A binder for this site has to satisfy two kinds of surface at once. The patch has a greasy floor of leucine and alanine side chains, but charged and polar residues of both signs crowd around it. Greasy side chains are needed to cover the floor, yet each one placed over a charge pays a cost, and a charge on the binder can meet either a partner or a rival. The target was a bacterial DUF4303 domain-containing protein, and the binder was a 63-residue minibinder built mainly from two helices. Everything said here about structure and ranking was computed by a model that scores interfaces; nothing was measured, and whether any of these designs really binds is unknown.

The target chain: MSDFPSVDFFRVLQRRMNDNSDKFRALGFTDSRAVFAVRADDELEDDRYFGAVFEVYDCTEICELEASEVEAYDPDWILEADCADWREMIANIRAEGAADSDHTLNRLSLLGHPFRIHGVDQTRVDVFHRQQLSYQEFFDQAAEG

The starting binder: MTEEEVKFAIRFVERQLRSLEEILEELKESGGDNEELIEIVERMIAQLRKLLRRLRRELREFQ

Modelled complex:
């Protein structure tokens, strides 16, 4: 799997989600545009932004965005953290086969740190919460298999 | 769906539910202006409990 962060990392997750549609069907319907924002830190020189589109049981789009393109992409929600925090979440998934109770998206984001979930209005941001099982399983696809 | 896929989904939902219940307790104990977030988490828990009941019913159809 490509090193995080990269567009190729997310395209692997996309492929694995799309190859496992029955598993995702059990978790519920998705319908959202998302941005994954990886903030620069000691491990990453520049902020990186990745767009994703989720439709029904699939991820239909993965792309990389410049910071100036994020607003025009018009995401429903943005999931944001420092690169080190993203890498810790992913390393846990790889080590455990899925997020453990300390590294779920809910644990990491609902209190606003180390991840932050935000967007242009609360109704669109609420899509993340309503469909959260599918987004957790999407990232759980990072487990080596 | 196969029986194995339903079993996976049940374990996955149970894990997420436990995580949310822990978060809910922490929010209630923190004492801040968390009422809106508490309501969001409670709705998520209710949603997951409903899904879990459906998945358990589906599992019984394989056994």
């Amino acid at each position: 799997m490509s090193d995080f962060p990269s567009v190729d990392f997310f395209r692997v997750l996309q492929r694995r989600m799309n190859d496992n549609s029955d598993k995702f069907r059990a978790l519920g319907f998705t319908d959202s545009r998302a941005v994954f924002a990886v903030r620069a830190d000691d491990e990453l020189e520049d902020d990186r932004y990745f767009g994703a589109v989720f439709e029904v049981y699939d991820c239909t789009e993965i792309c990389e965005l410049e910071a100036s393109e994020v607003e025009a992409y018009d995401p429903d929600w943005i999931l944001e953290a420092d690169c080190a925090d993203w890498r810790e979440m992913i390393a846990n998934i790889r080590a455990e086969g899925a997020a453990d109770s300390d590294h779920t998206l809910n644990r990491l984001s609902l209190l606003g740190h180390p991840f932050r979930i935000h967007g242009v209005d609360q109704t669109r941001v609420d899509v993340f919460h309503r469909q959260q099982l599918s987004y957790q399983e999407f990232f759980d696809q990072a487990a080596e298999g | 769906m196969t029986e194995e896929e339903v079993k996976f989904a049940i374990r996955f939902v149970e894990r997420q539910l436990r995580s949310l219940e822990e978060i809910l307790e922490e929010l209630k104990e923190s004492g801040g202006d968390n009422e809106e977030l508490i309501e969001i988490v409670e709705r998520m828990i209710a949603q997951l409990r409903k899904l879990l009941r459906r998945l358990r019913r589906e599992l019984r159809e394989f056994q």

On the target, Ala26, Leu27, Leu110, Leu111 and Leu133 supplied the greasy surface. Around them lay Asp22, Lys23, Arg25, Arg107, His129, Arg130, Gln136, Glu137 and Asp140. In the starting model, the binder's helix 1 ran across Leu27, Leu133 and Asn106, while helix 2 covered Leu110, His129 and Leu133. Each mutant below was compared with the best design found up to that point, called the baseline.

The first mutant carried Phe12→Pro, in the middle of helix 1. The binder's Phe12 lay against the target's Leu27 and Leu133 and against the carbon portions of Gln136 and Glu137. The change was predicted to be harmful, so the starting design stayed as the baseline. Pro12 kept only faint contact with Leu27, Leu133 and Glu137, and the binder's Ile40 lost its place against His129. A likely reason is that proline is smaller than phenylalanine and also disrupts helices, so the greasy contact shrank and the helix may have suffered too.

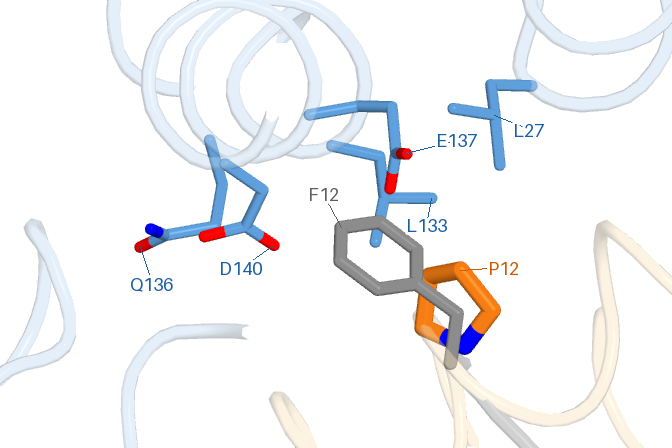
Close-up of Phe12→Pro, with the old side chain in gray, the new one in orange and the target's Leu27, Leu133, Gln136, Glu137 and Asp140 in blue. These views use one predicted model apiece and draw its polar contacts as dashes; only those that persist from model to model count as bonds in the text.

Next came Met1→Leu, in the loop at the very start of the binder. Met1 rested on the target's Ala26, a small greasy residue. This mutant ranked better and became the new baseline. Leu1 sat on Ala26 just as Met1 had. Elsewhere, the binder's Gln47 gained contact with Arg130, while its Ser19 gave up a hydrogen bond to Thr104. Both side chains are greasy and of similar size, so the contacts don't clearly explain the gain; they show only that the greasy character was kept.

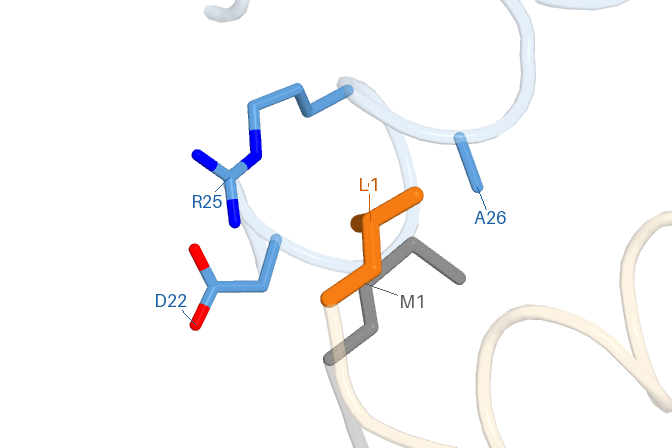
Close-up of Met1→Leu beside the target's Asp22, Arg25 and Ala26.

The third mutant tested Leu20→Phe, further along helix 1. Leu20 lay against the target's Asn106, a polar residue beside the greasy floor. The change was predicted to be very harmful, and the baseline was kept. The model could not settle on a trustworthy placement for this mutant, so there are no new contacts to interpret. The larger aromatic ring may have been hard to fit, but that is a guess.

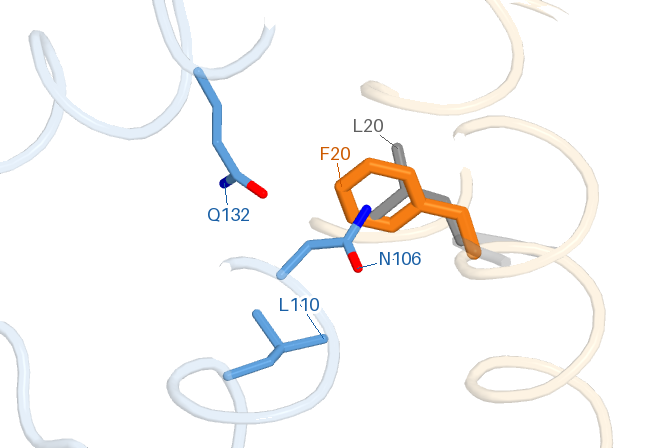
Close-up of Leu20→Phe with the target's Asn106, Leu110 and Gln132.

Attention then moved to helix 2, with Ile40→Ser. The binder's Ile40 covered the target's His129. This mutant ranked far worse, and the baseline did not change. Ser40 made no lasting contact with the target at all. Serine is short and polar, so the probable loss was the greasy surface that isoleucine had laid over the histidine ring.

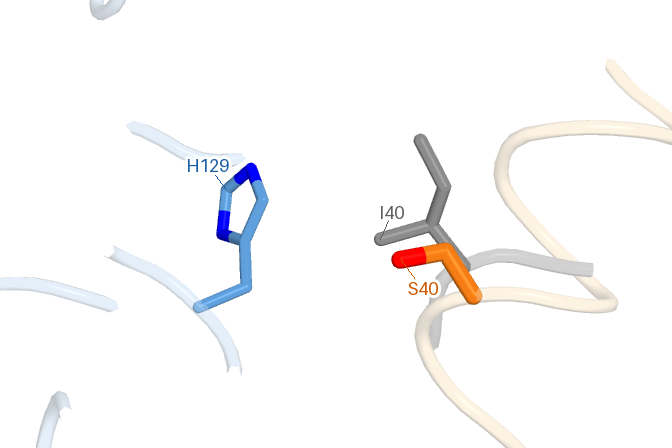
Close-up of Ile40→Ser with the target's His129.

Back on helix 1, the next mutant carried Phe8→Trp. Phe8 touched the target's Lys23 and Glu137, presumably through the carbon stretches of those charged side chains. The change was predicted to be helpful, and Trp8 was carried forward in the new baseline. It kept both old contacts and added Leu27. The simplest inference is size: tryptophan is a larger aromatic than phenylalanine, and here the extra surface reached a greasy neighbor.

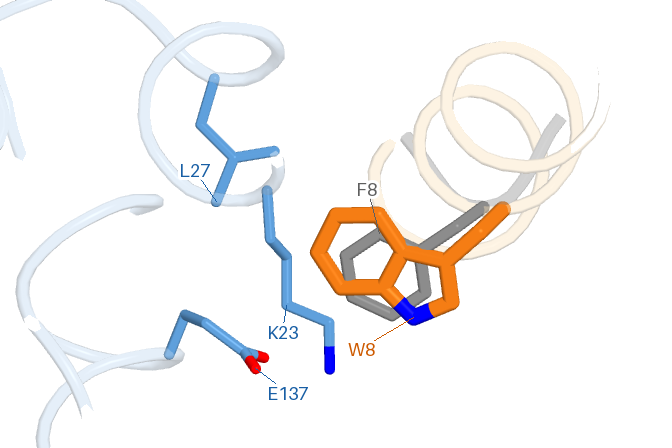
Close-up of Phe8→Trp with the target's Lys23, Leu27 and Glu137.

The sixth mutant made two changes together on helix 1, Leu20→Tyr and Glu22→Asp. Leu20 still rested on the target's Asn106, and Glu22 formed a salt bridge with Arg107. Together the changes were predicted to be harmless, with no real shift in rank, so the baseline stood. Tyr20 kept its contact with Asn106 and gained a hydrogen bond to Gln132, while Asp22 had only slight contact with Arg107. Aspartate is one carbon shorter than glutamate, which may be why the salt bridge faded. Some greasy contacts were lost elsewhere, so gains and losses may have offset each other, but the pair cannot be split. Position 20 had tolerated a large aromatic ring here, so size alone is a poor explanation for the earlier failure of Phe20.

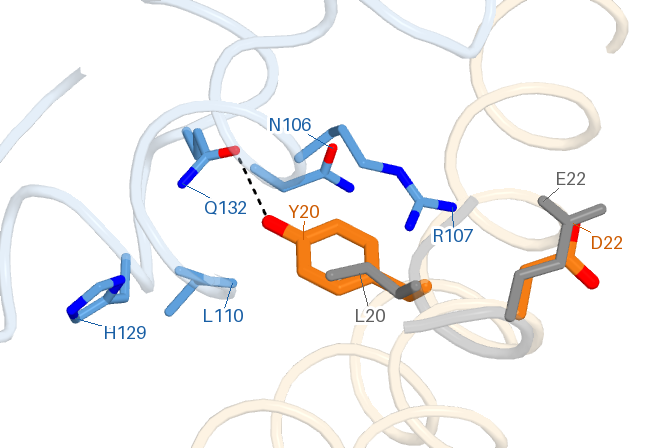
Close-up of Leu20→Tyr and Glu22→Asp with the target's Asn106, Arg107, Leu110, His129 and Gln132.

Ala9→Leu came next, one residue after Trp8 on helix 1. Ala9 made only light contact with the target's Ala26 and Leu27. The mutant was predicted to be very harmful, and it was set aside. Leu9 did gain a firm contact with Leu27, but Trp8 lost its own contact with that residue and the binder's Leu1 came away from Arg25. The bulkier side chain probably crowded a tight spot, gaining one greasy contact while disturbing its neighbors.

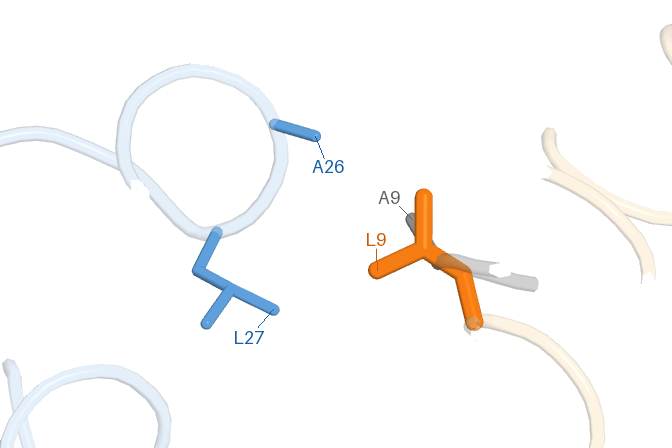
Close-up of Ala9→Leu with the target's Ala26 and Leu27.

On helix 2, Arg43→Lys exchanged one positive charge for another. Arg43 formed a salt bridge with the target's Asp126, toward the edge of the site. The change was predicted to be harmless: the mutant ranked level with the baseline, which was kept. Lys43 made no lasting contact with the target, so the salt bridge was gone. Since its loss cost almost nothing in the ranking, this charge pair was probably contributing little to the predicted binding.

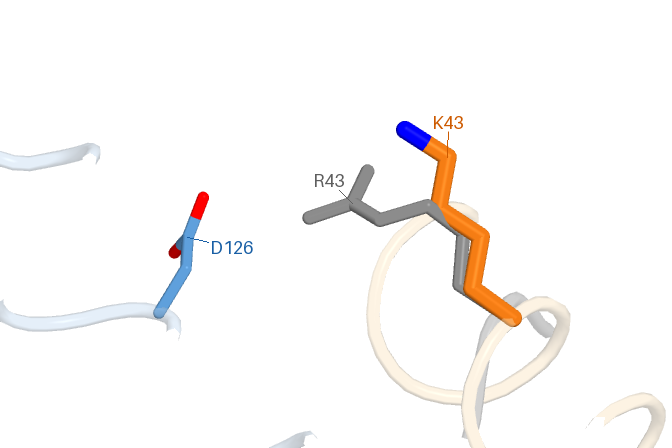
Close-up of Arg43→Lys with the target's Asp126.

The following mutant placed a ring where a leucine had been, with Leu37→Tyr on helix 2. Leu37 covered the target's Leu110 and Leu111, two neighboring greasy loop residues. The outcome was again a near tie, predicted to be harmless, and the baseline was not replaced. Tyr37 still covered both leucines, although the binder's Met44 lost its contact with Leu110. Tyrosine's ring is largely greasy despite its hydroxyl group, which may be why it could stand in for leucine.

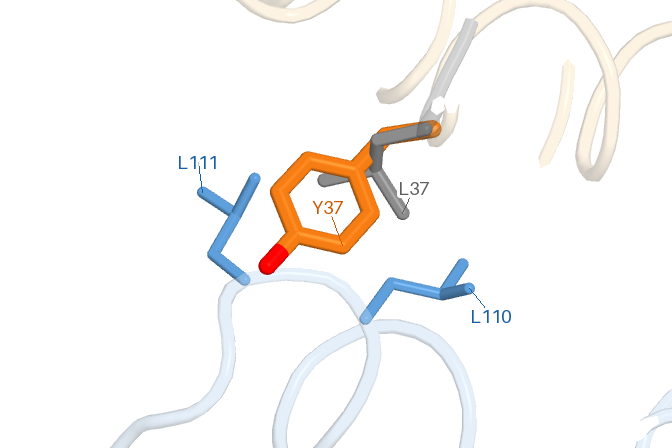
Close-up of Leu37→Tyr with the target's Leu110 and Leu111.

The tenth mutant carried Met44→Leu, also on helix 2. Met44 reached three target residues: Leu110, His129 and Gln132. Though the swap looks mild on paper, it was predicted to be very harmful, and Met44 stayed. Leu44 touched only His129. Contacts further off were lost as well, including the binder's Leu51 on Leu27. Methionine is longer and more flexible than leucine, so the shorter side chain plausibly could not span the same three residues.

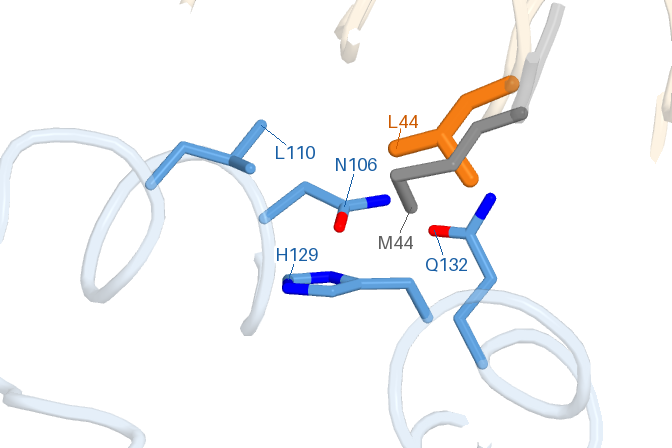
Close-up of Met44→Leu with the target's Asn106, Leu110, His129 and Gln132.

Two changes on helix 1 followed, Ala9→Asn and Phe12→Asn. Ala9 lightly touched the target's Ala26 and Leu27, while Phe12 lay against Leu27, Leu133, Gln136 and Glu137. The double mutant ranked far worse, and neither change was kept. Asn9 and Asn12 both made only weak contacts. New hydrogen bonds did appear, from the binder's Arg15 to the backbone of Ala99, from Gln16 to Asn106 and from Ser19 to the backbone of Ser101, but they did not rescue the ranking. A polar side chain in place of phenylalanine would be expected to cover the greasy leucines poorly, yet the share of harm due to each change is unknown.

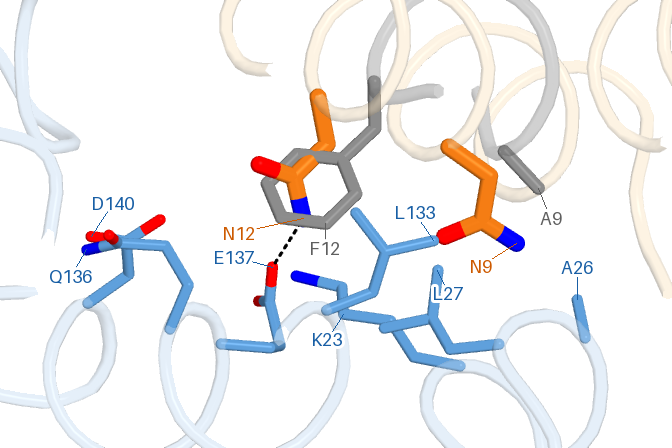
Close-up of Phe12→Asn and Ala9→Asn with the target's Lys23, Ala26, Leu27, Leu133, Gln136, Glu137 and Asp140.

Position 12 was visited again in a mutant that joined Phe12→Ile to Leu55→Trp, near the end of helix 2. Phe12 had the same four partners as before, and Leu55 only grazed the target's Ala26. This pair was predicted to be very harmful, leaving the baseline in place. Ile12 held on to Leu27 alone. Trp55, by contrast, settled against Ala26 and formed a hydrogen bond to its backbone. Isoleucine is greasy but smaller than phenylalanine and has no ring, so lost coverage is a reasonable suspect, though Trp55 may share the blame.

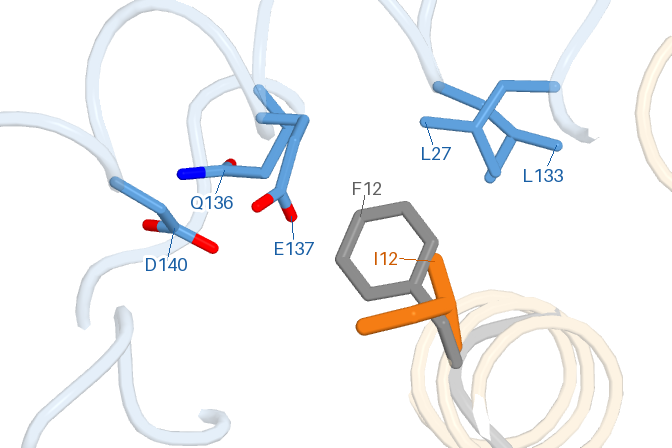
Close-up of Phe12→Ile with the target's Leu27, Leu133, Gln136, Glu137 and Asp140.

Leu51→Trp, on helix 2, enlarged a residue that rested on the target's Leu27. The mutant ranked about level with the baseline and was predicted to be harmless, so Leu51 remained. Trp51 kept Leu27, added Ala26 and Gly28, and formed a hydrogen bond to the backbone of Ala26. More contacts did not bring a better rank here, and the contacts alone do not say what offset them.

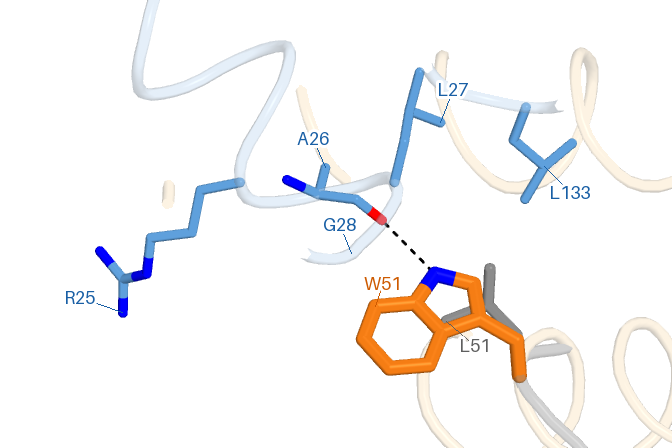
Close-up of Leu51→Trp with the target's Arg25, Ala26, Leu27, Gly28 and Leu133.

The mutant after that carried Glu5→Asp, near the start of helix 1. Glu5 sat close to the target's Asp22, so two negative charges faced each other. The change made almost no difference to the rank, was predicted to be harmless, and was not carried forward. Asp5 remained near Asp22 with the same unfavorable charge. That fits the result, since the change shortened the side chain without removing the likely repulsion.

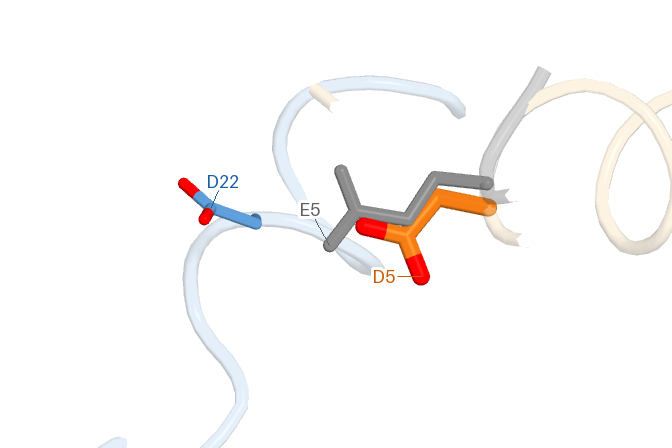
Close-up of Glu5→Asp with the target's Asp22.

Two changes on helix 2 were then combined, Leu51→Met and Arg54→Tyr. Leu51 rested on the target's Leu27, and Arg54 made slight contact with Ala26. Together they were predicted to be harmful, and the baseline held. Met51 still lay on Leu27, while Tyr54 had no lasting contact with the target. The lost contact was weak to begin with, so the contacts do not really explain the drop, nor can it be assigned to either change.

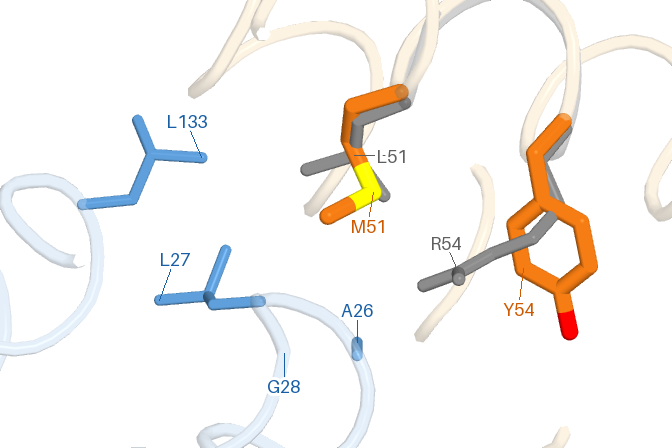
Close-up of Leu51→Met and Arg54→Tyr with the target's Ala26, Leu27, Gly28 and Leu133.

The sixteenth mutant touched both helices, with Ser19→Asn on helix 1 and Leu48→Glu on helix 2. Ser19 had faint contact with the target's Ser101, Thr104, Asn106 and Arg107, and Leu48 lay against Leu133. The pair was predicted to be helpful, and both changes entered the new baseline. Asn19 formed hydrogen bonds to Thr104 and to the backbone of Ser101, and also lay against Thr104. Glu48 kept contact with Leu133, while Met44 lost Leu110. Asparagine's longer polar side chain probably suited this polar loop better than serine's, but the gain belongs to the pair until each change is tested alone.

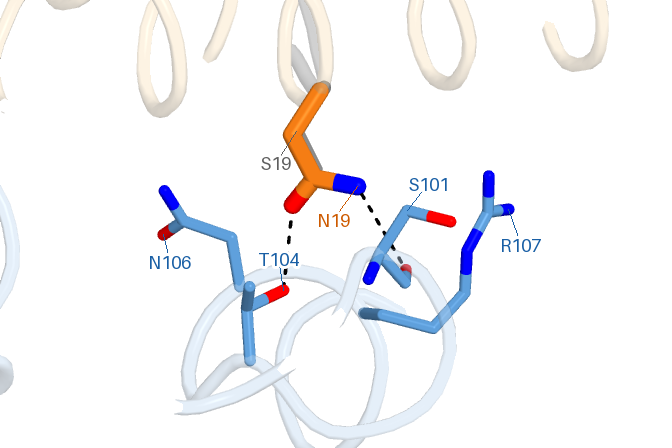
Close-up of Ser19→Asn with the target's Ser101, Thr104, Asn106 and Arg107.

Position 1 was then tested a second time, with Leu1→Asn. By now Leu1 touched the target's Asp22, Arg25 and Ala26. The change was predicted to be very harmful, and Leu1 was retained. The whole binder was modelled in a different pose, with Asn1 against Leu111 instead. Swapping a greasy side chain for a polar one may have weakened the hold on Ala26, but with the pose shifted, a contact-by-contact comparison means little.

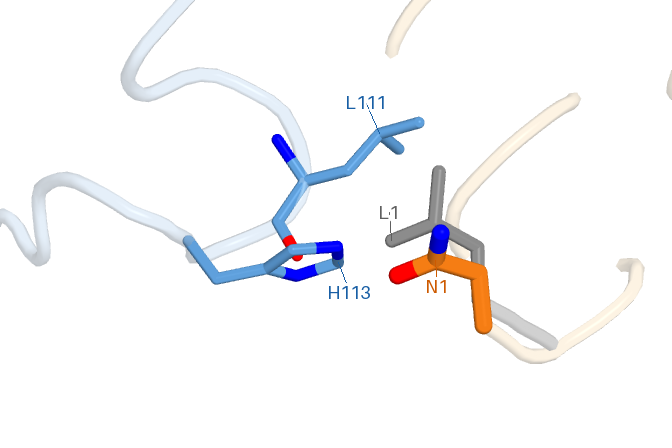
Close-up of Leu1→Asn, with the old binder laid onto the new pose and the target's Leu111 and His113 shown.

Position 48 also came up again, as Glu48→Phe. Glu48 lay against the target's Leu133. The mutant was predicted to be harmless, roughly matching the baseline, and Glu48 stayed. Phe48 covered the same leucine. With a charged chain and an aromatic one ranking alike, this position appears tolerant, perhaps because neither side chain is closely confined.

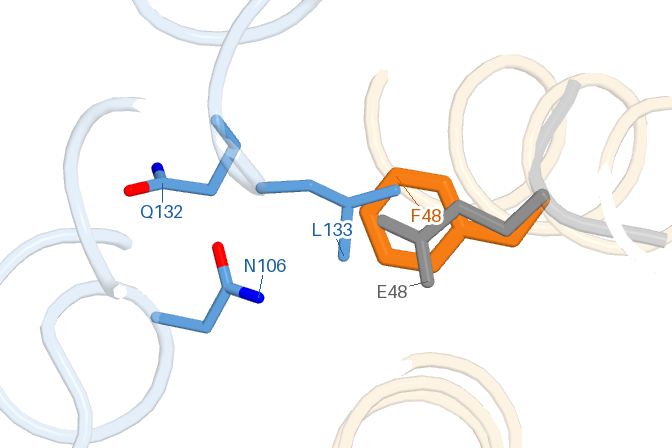
Close-up of Glu48→Phe with the target's Asn106, Gln132 and Leu133.

The last mutant carried Val41→Thr on helix 2. Val41 rested on the target's Leu110. The change was predicted to be harmless, with a rank close to the baseline's, and it was not adopted. Thr41 had only slight contact with Leu110. Threonine is similar in size to valine but more polar, so the weaker greasy contact makes sense; its small effect suggests that Val41 was not a main support.

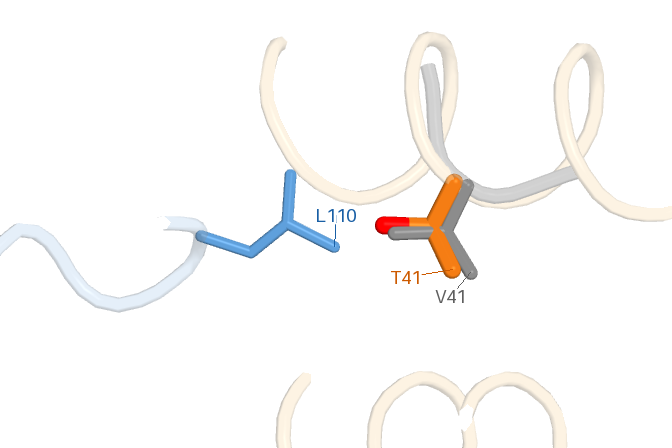
Close-up of Val41→Thr with the target's Leu110.

The best design overall was therefore the baseline set by the sixteenth mutant, carrying Met1→Leu, Phe8→Trp, Ser19→Asn and Leu48→Glu. It ranked far better than the starting design, and the model placed it with confidence.

The final binder: LTEEEVKWAIRFVERQLRNLEEILEELKESGGDNEELIEIVERMIAQERKLLRRLRRELREFQ

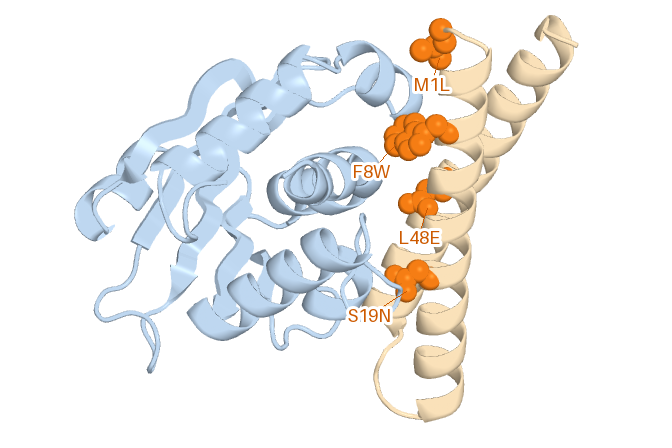
The whole final complex, with the target in pale blue, the binder in pale orange and the side chains that differ from the start as orange spheres.

What, then, does this target want from a binder? The predictions favor a greasy core with polar contacts at its edge. On helix 1, position 12 should keep its phenylalanine over Leu27 and Leu133: proline was harmful alone, and asparagine and isoleucine both appeared in very harmful pairs. Position 8 favors a broad aromatic, with tryptophan ahead of phenylalanine. Position 9 is best left as alanine, since leucine was very harmful there. At position 1, a greasy residue suits Ala26, and asparagine should be avoided.

On helix 2, position 40 needs a greasy side chain over His129, and position 44 favors the long reach of methionine over leucine. Positions 37, 41 and 48 are more forgiving, as is position 51 toward tryptophan. Near Thr104 and Ser101, asparagine at position 19 looks promising, though its benefit was only seen alongside Glu48. Position 20 calls for caution: phenylalanine failed badly, while tyrosine was tolerated together with a second change. Finally, the negative charge at position 5 still faces Asp22, and shortening it gave no benefit; a neutral or positive residue there remains untested.